The target is a Peptidase inhibitor family I36 protein from Actinomadura, and the binder is a 70-residue minibinder.

Target sequence: MRNKLTRATARAAVLGASAALAAAAAPAAFAQDTAPAEGARVCVLKAGGGADCGSAAQRAAAGPWAIKVYQHPYYEGAEVTFYLPNGVSKCSGPFDVEYPYNIAHNDFWDNRISSVQSNDATNCNIKLYDGHDLTANQRGSTGFADYCRRLSQPSTCLYHTDPKNKAFDNVASSFIIS

Starting binder sequence: MKIELSPDVTAEEFKKFLKKKAEKNKLSKELFEELMSPPPYEKILRRVREYNMKIVLDEDTGILYQKKKQ

A model of the two together, with the target as the first chain:
């Protein structure tokens, strides 16, 4: 149960240098919320593109979350949550380029998205592109999706627009949230 | 074959449609389960009515989507 911290005993120090192990008194005495799995990231979308990630103050001022992307199918693994910017409560609809986002070339998330979710309250959805900067490249792009439990299998997805029936697991390097 | 539903479809009719297609393996059971819990099918209905869109099921691929009326 307790903290695994070890320390040398004070009495052993008084009796010479033969003390080797501190008695750990406090186990996980720290009441610590379980942190999300490694790679949990929170970003606030910017009008015109990109996002600010990692700022607690910006998250506190943001609108509702819009889209989550996941490393694994079934909404598992590492995740990124994209929030709408301050003062914005909904996306404008599935037909616009509202919040473009480019995944940096050396970012863990480049070519790593396997499932996506939208927040029903925001009317947001996501269109994935194979290349950076909304470039279609070899695999092109998806339709706008509300949900996609498995990007490897488009029939597990709910789309706003005609999806063009493309498997897109571990393909995306950029996307539009709208 | 693509089956198109009018935005005027009722919630009851849409649920029966989805259930029937899932039972015939024309809509994935994974998607059907997600649509029913919580009921995102209501979000679809609100959107298609708001934007006057059709609901489309492509039975050859099992893909469900929405599109503007032509």

Everything said here about structure and binding was computed, and none of it was measured.

The first candidate carried the mutation Tyr65Ile. Affinity annotation (Tyr65Ile): predicted decline from the best design so far, which at this point was the starting design. Tyr65 lies on the binder's third strand, where its ring packed against Tyr159, Thr161 and Asp162 of the target. With isoleucine the model gave no dependable placement at the interface. Isoleucine has neither the aromatic ring nor the hydroxyl of tyrosine, which may be why it suited this surface less well. The starting design was kept.

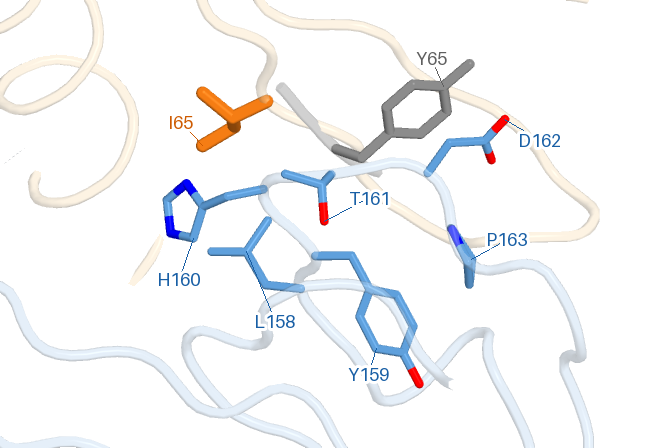
Close-up of Tyr65Ile, with the old side chain in gray, the new one in orange and target residues, including Tyr159, Thr161 and Asp162, in blue. Throughout, dashed lines are the polar contacts of just the one model drawn; the text goes by what most predictions agree on, which may be fewer bonds.

The next candidate carried Pro40Val, at the binder's third helix. Provided Pro40Val is present, the binder's hold on the target is predicted to stay about the same. Pro40 packed against the target's Tyr147, and so did Val40. Elsewhere, the binder's Gln66 gained a hydrogen bond to His160. One small nonpolar side chain had replaced another against the same aromatic residue, which fits the lack of change. The starting design remained the reference.

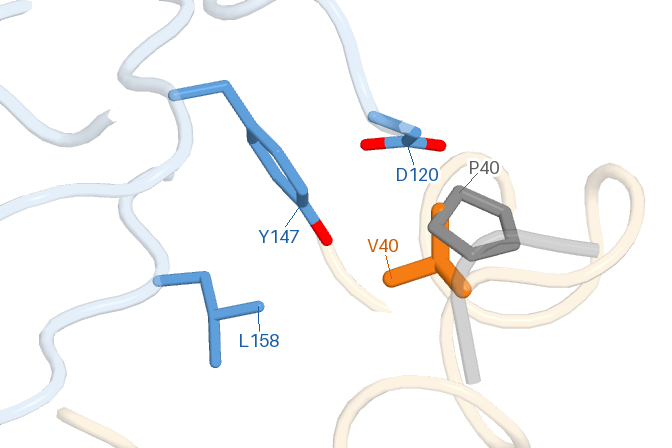
Close-up of Pro40Val, with the target residues Asp120, Tyr147 and Leu158.

Lys21Met/Lys43Arg/Ile44Val followed. According to the prediction, this variant binds the target about as well as the best design so far. Residue 21, on the first helix, had no steady target contact before or after. On the third helix, Lys43 had hydrogen-bonded to Ser118 and formed salt bridges with Asp120 and Asp146; Arg43 kept only the bridge to Asp120, while the binder's neighboring Arg46 gained one to the same residue. Val44 still packed on Leu158, as Ile44 had. The positive charge facing Asp120 was preserved, which may have offset the lost contacts. The mutations were not carried forward.

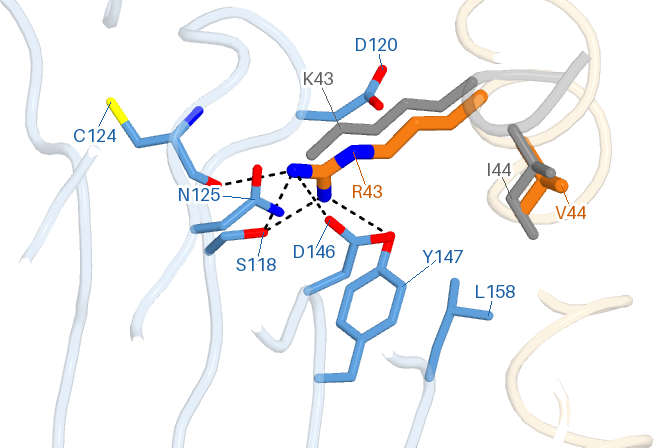
Close-up of Lys43Arg and Ile44Val, with target residues including Ser118, Asp120, Asp146 and Leu158.

Next came Glu30Asp, on the binder's second helix. Glu30Asp is expected to leave the complex with the target about as strong as before. Glu30 had hydrogen-bonded to Tyr74, formed a salt bridge with Arg150 and packed on Thr156, while its backbone hydrogen-bonded to Arg149. Asp30 kept the Tyr74 bond and the Thr156 contact, but its salt bridge was with Arg149, to which the binder's Glu33 now bridged as well. Because aspartate is an acid too, one arginine partner could replace another. The starting design still stood.

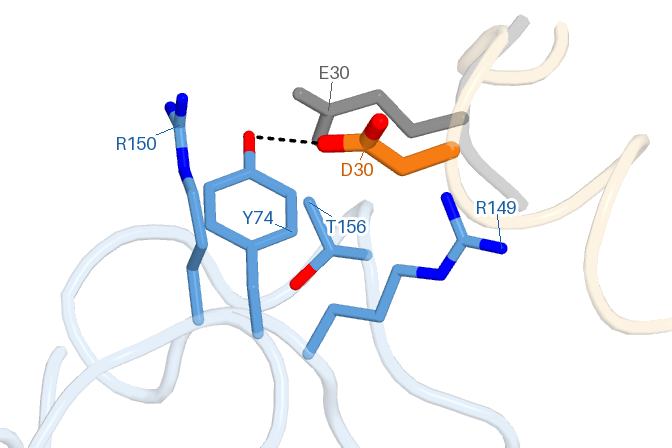
Close-up of Glu30Asp, with the target residues Tyr74, Arg149, Arg150 and Thr156.

The following candidate combined Ser6Pro/Pro40Val/Lys43Arg. Affinity annotation (Ser6Pro/Pro40Val/Lys43Arg): no clear predicted departure from the best design so far. Residue 6, in a loop, had no steady contact with the target in either form, and Val40 again packed on Tyr147. Arg43 kept the hydrogen bond to Ser118 and the salt bridges with Asp120 and Asp146, and added packing on Asn123 and a hydrogen bond to the backbone of Cys124. The contacts do not explain why these additions brought no predicted gain. The starting design was retained.

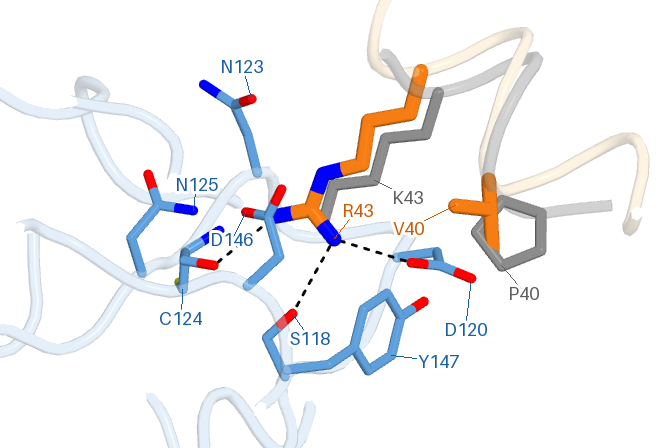
Close-up of Lys43Arg and Pro40Val, with target residues including Ser118, Asp120, Cys124, Asp146 and Tyr147.

Arg47Ile/Tyr51Thr/Thr61Glu was tried next. With these three mutations present, the binder's hold on the target is predicted to loosen. Arg47, on the third helix, had formed a salt bridge with Asp146 and hydrogen bonds to Asn123 and His160. Tyr51, on the same helix, only grazed Asn123, and Thr61, in a loop, packed on Asn165. None of the three replacements could be placed reliably. Isoleucine has no charge to offer Asp146, a likely part of the loss, though the three changes were not separated. The starting design was kept.

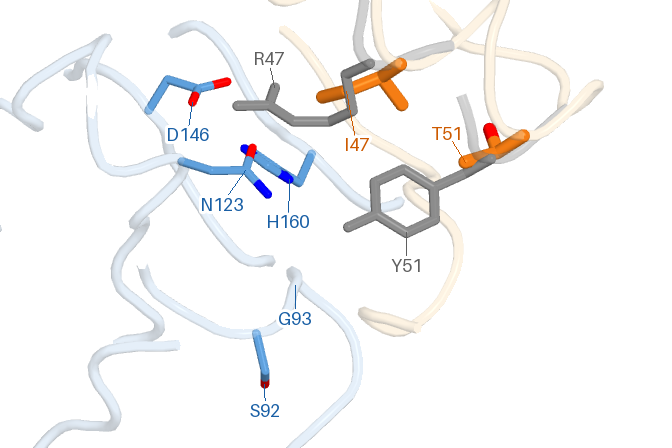
Close-up of Arg47Ile and Tyr51Thr, laid onto the earlier design's pose, with target residues including Asn123, Asp146 and His160.

The next pair was Glu34Ile/Pro39Lys. According to the prediction, this variant binds the target better than the best design so far. On the second helix, Glu34 had hydrogen-bonded to Tyr75 and bridged to Arg149; Ile34 instead packed on Tyr147, Arg149 and Leu158. Pro39, at the third helix, had touched nothing steadily, whereas Lys39 packed on Asp120. Contacts were also lost: Leu64 gave up its packing on Leu158 and its backbone pairing with Tyr159, and Lys68 its packing on Phe95. Ile34 may have profited from burying a nonpolar side chain beside Tyr147 and Leu158, but the two mutations share the credit. Both were carried forward.

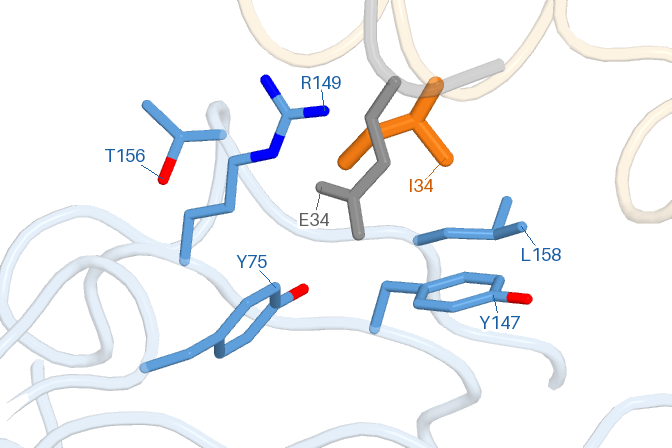
Close-up of Glu34Ile, with target residues including Tyr75, Tyr147, Arg149 and Leu158.

On that new background came Ile34Glu/Lys43Arg. Ile34Glu/Lys43Arg is expected to weaken the complex with the target. Glu34 recovered its hydrogen bond to Tyr75 and its salt bridge with Arg149. Arg43 bridged to both Asp120 and Asp146, where Lys43 had reached only Asp146 in this background, and also bonded to Ser118 and the backbone of Cys124. Lys39, however, lost its packing on Asp120, and Tyr51 its packing on Phe95. More polar contacts did not mean a better prediction. The return to glutamate is the likelier cause, since Lys43Arg had appeared in two candidates without harm. Ile34 and Lys43 stayed.

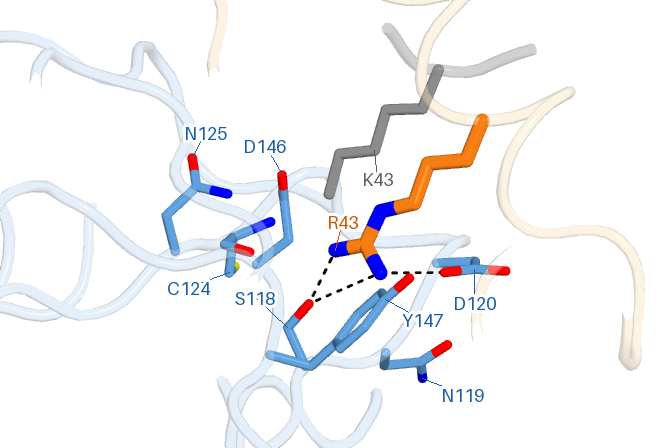
Close-up of Lys43Arg, with target residues including Ser118, Asp120, Cys124 and Asp146.

Leu31Ile/Tyr51Leu/Ile63Tyr came next. Affinity annotation (Leu31Ile/Tyr51Leu/Ile63Tyr): large predicted decline from the best design so far. Leu31, on the second helix, had packed on Thr156 and Leu158; Tyr51, on the third helix, on Phe95; and Ile63, on the third strand, on Pro154, Ser155, Pro163 and Asn165. None of the new side chains had a dependable position in the model. Tyrosine is much bulkier than isoleucine and may not have fitted at position 63, but the trial cannot single out one mutation. The best design was unchanged.

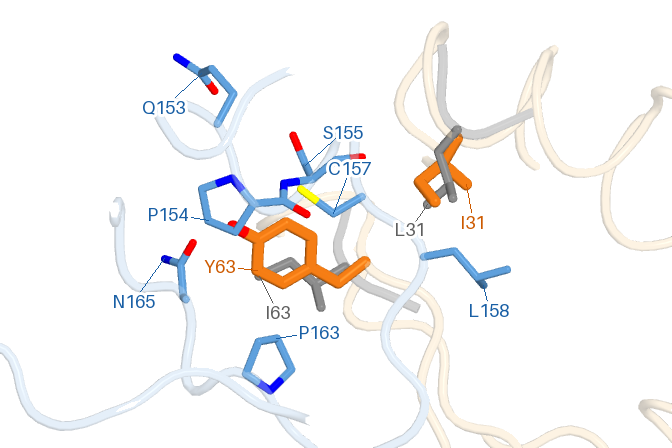
Close-up of Ile63Tyr and Leu31Ile, laid onto the earlier design's pose, with target residues including Pro154, Ser155, Leu158 and Pro163.

The next candidate held Leu31Phe/Leu35Trp/Gly62Ser. With this trio in place, the binder's hold on the target is predicted to loosen greatly. Leu31 and Leu35, both on the second helix, had packed on Leu158, and Leu31 also on Thr156. Gly62, on the third strand, made only marginal contact with Ser155. The model could not settle any of the replacements. Two larger aromatic side chains may have been too much for the space around Leu158, although the serine was never tested apart from them. The mutations were dropped.

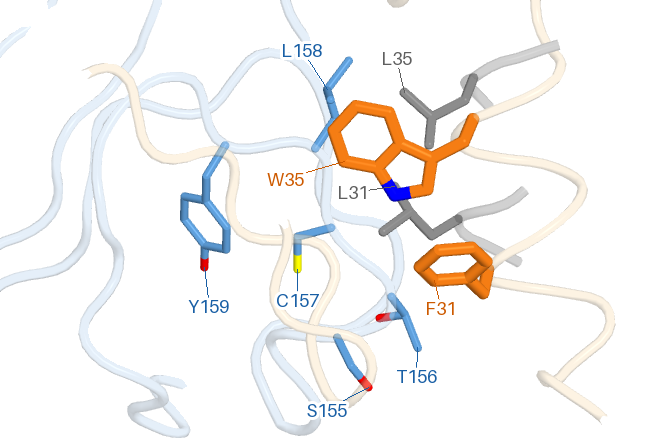
Close-up of Leu31Phe and Leu35Trp, laid onto the earlier design's pose, with target residues including Thr156, Cys157 and Leu158.

Glu30Ile was then tested alone. According to the prediction, the Glu30Ile variant binds the target far worse than the best design so far. Glu30 had hydrogen-bonded to Tyr74, formed a salt bridge with Arg150 and packed on Tyr74 and Thr156. Isoleucine had no reliable modelled placement there. It can neither carry a charge to an arginine nor form a side-chain hydrogen bond, the probable reason for the loss. Glu30 remained.

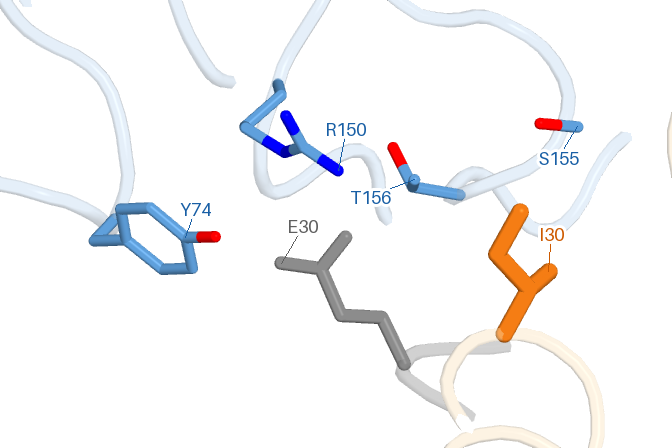
Close-up of Glu30Ile, laid onto the earlier design's pose, with the target residues Tyr74, Arg150, Ser155 and Thr156.

Glu30Asp now returned, this time on the background with Ile34 and Lys39. Glu30Asp is expected to strengthen the complex with the target. As before, aspartate kept the hydrogen bond to Tyr74 and the packing on Thr156 while its salt bridge moved from Arg150 to Arg149, on which it also packed. The same mutation had made no clear difference in the starting design. There, Glu34 also bridged to Arg149; with Ile34 in its place, a short acid at position 30 may matter more. Asp30 was carried forward.

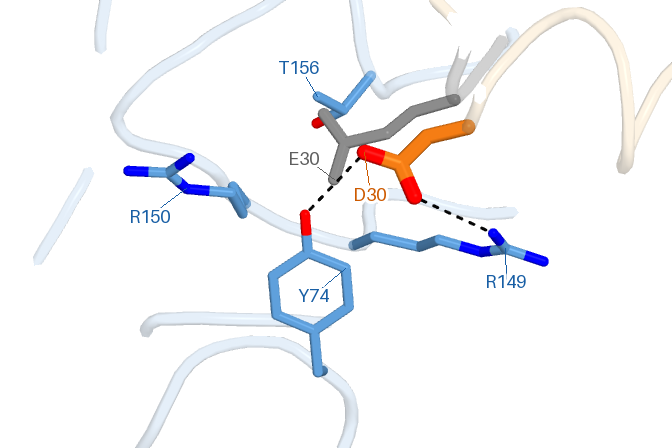
Close-up of Glu30Asp in the later background, with the target residues Tyr74, Arg149, Arg150 and Thr156.

Val9Thr/Asn25Gly/Lys43Arg came next. Affinity annotation (Val9Thr/Asn25Gly/Lys43Arg): no clear predicted departure from the best design so far. Residues 9 and 25, both in loops, had no steady target contact before or after. Arg43 kept the salt bridges with Asp120 and Asp146 and added hydrogen bonds to Ser118 and the backbone of Cys124. Against that, Ile34 lost its packing on Leu158, and Arg47 its hydrogen bond to Asn125. These losses may have balanced the gains. The best design stayed as it was.

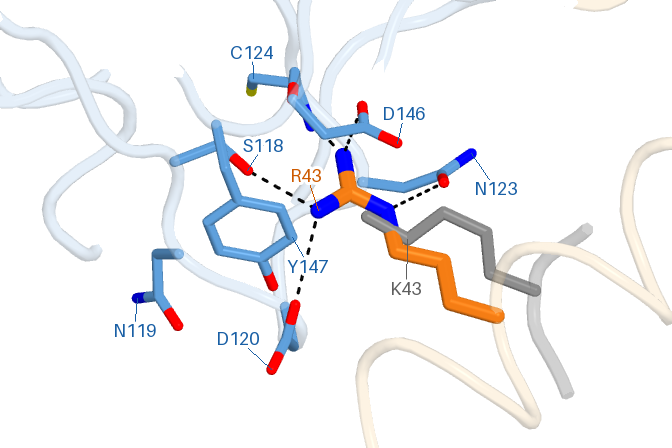
Close-up of Lys43Arg, with target residues including Ser118, Asp120, Asn123, Cys124 and Asp146.

Asp30Glu/Leu31Phe/Tyr65Phe followed. With these mutations present, the binder's hold on the target is predicted to loosen greatly. Asp30 had bridged to Arg149, Leu31 had packed on Leu158, and Tyr65 had packed on Tyr159, Thr161, Asp162 and Pro163. All three replacements lacked a trustworthy placement. Phenylalanine keeps the ring of tyrosine but not its hydroxyl, which may have counted at position 65; the larger side chain at position 31 is an equally open suspect. Nothing was carried forward.

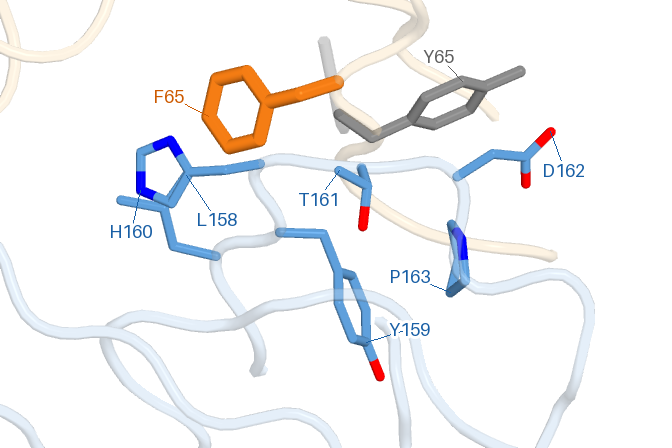
Close-up of Tyr65Phe, laid onto the earlier design's pose, with target residues including Tyr159, Thr161, Asp162 and Pro163.

Another three-part candidate was Asp30Asn/Ile63Leu/Tyr65Asn. According to the prediction, this variant binds the target far worse than the best design so far. It altered the acid beside Arg149, the nonpolar contact of Ile63 with Pro154, Tyr159 and Pro163, and the aromatic contact of Tyr65. No replacement was positioned with confidence. Asparagine is uncharged and cannot form the salt bridge at position 30, one plausible contribution among three. The previous residues were kept.

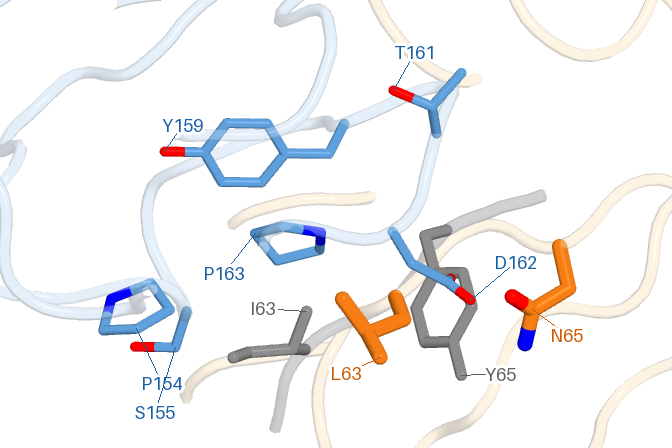
Close-up of Ile63Leu and Tyr65Asn, with target residues including Pro154, Tyr159, Asp162 and Pro163.

Phe14Leu, on the first helix, was tested alone. Phe14Leu is expected to weaken the complex with the target severely. Phe14 had no steady contact with the target, so interface contacts cannot explain the result. Losing a large aromatic side chain may have disturbed the binder's own packing, but the contacts do not show this. Phe14 was retained.

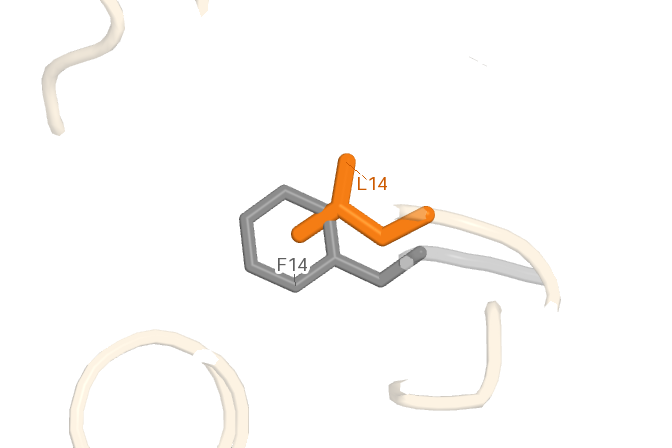
Close-up of Phe14Leu, where no target residue is close enough to be drawn.

Pro40Val/Lys43Arg/Ile44Val then brought together three third-helix mutations already seen in other combinations. Affinity annotation (Pro40Val/Lys43Arg/Ile44Val): predicted improvement over the best design so far. Val40 still packed on Tyr147 and Val44 on Leu158. Arg43 held Asp120 and Asp146 through salt bridges and gained hydrogen bonds to Ser118 and the backbone of Cys124. Arg47 lost hydrogen bonds to Asn123 and Asn125, however. Arginine's several polar groups may have helped, but similar contacts had brought no clear gain before, so the benefit belongs to the set. All three mutations were carried forward.

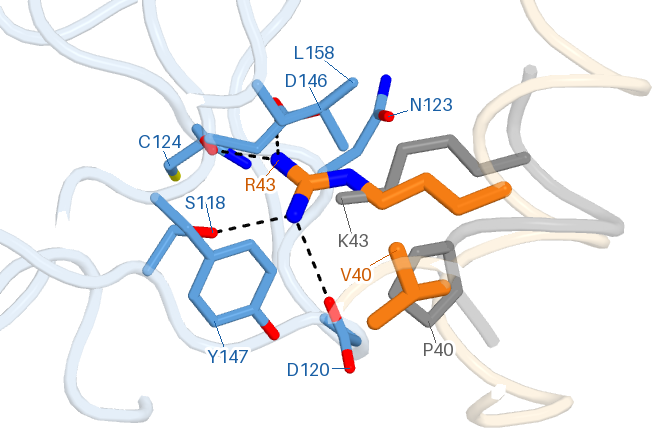
Close-up of Lys43Arg and Pro40Val, with target residues including Ser118, Asp120, Cys124, Asp146 and Tyr147.

Lys29Glu/Leu35Val/Ser37Ile was built on that design. With these three mutations, the binder's hold on the target is predicted to loosen greatly. Lys29, on the second helix, and Ser37, in the loop after it, had no steady target contact. Leu35 had packed on Leu158, and none of the new residues found a dependable position. Valine is smaller than leucine and may have filled the space by Leu158 less well, though the other two changes could also have contributed. The best design was left unaltered.

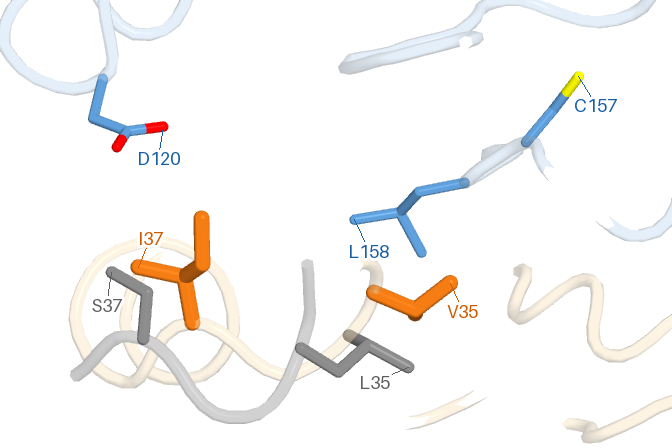
Close-up of Leu35Val and Ser37Ile, laid onto the earlier design's pose, with the target residues Asp120, Cys157 and Leu158.

The overall best design therefore carries Glu30Asp/Glu34Ile/Pro39Lys/Pro40Val/Lys43Arg/Ile44Val, and it is predicted to bind far better than the starting design.

Best binder sequence: MKIELSPDVTAEEFKKFLKKKAEKNKLSKDLFEILMSPKVYERVLRRVREYNMKIVLDEDTGILYQKKKQ

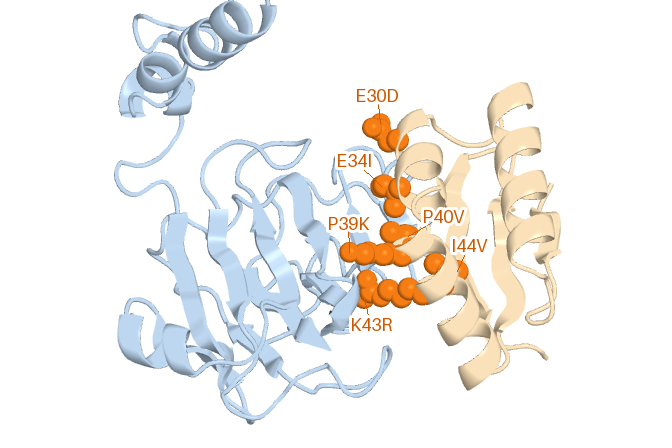
The whole final complex, with the target in pale blue, the binder in pale orange and the side chains that differ from the start as orange spheres.

The predictions favor a binder that matches this target's charged and nonpolar patches separately. Position 30 wants an acid for Tyr74 and Arg149, with aspartate preferred once isoleucine occupies position 34; isoleucine at position 30 is to be avoided. Position 34 appears to favor isoleucine beside Tyr147, though each test of it included another mutation. Position 43 wants a positive charge facing Asp120 and Asp146. Lysine and arginine both serve, and arginine was part of the last improvement. Arg47 also answers Asp146, and losing it coincided with a weaker prediction.

Around Leu158, leucines at positions 31 and 35 are the safer choice, since every candidate that changed either one fared far worse, always alongside other mutations. Valine is accepted at positions 40 and 44. Position 65 favors tyrosine: isoleucine alone was worse, and phenylalanine and asparagine failed in company. Ile63 is also best left alone, on similarly mixed evidence. Finally, Phe14 should be preserved even though it does not touch the target, and added polar contacts should not be taken as proof of a better binder.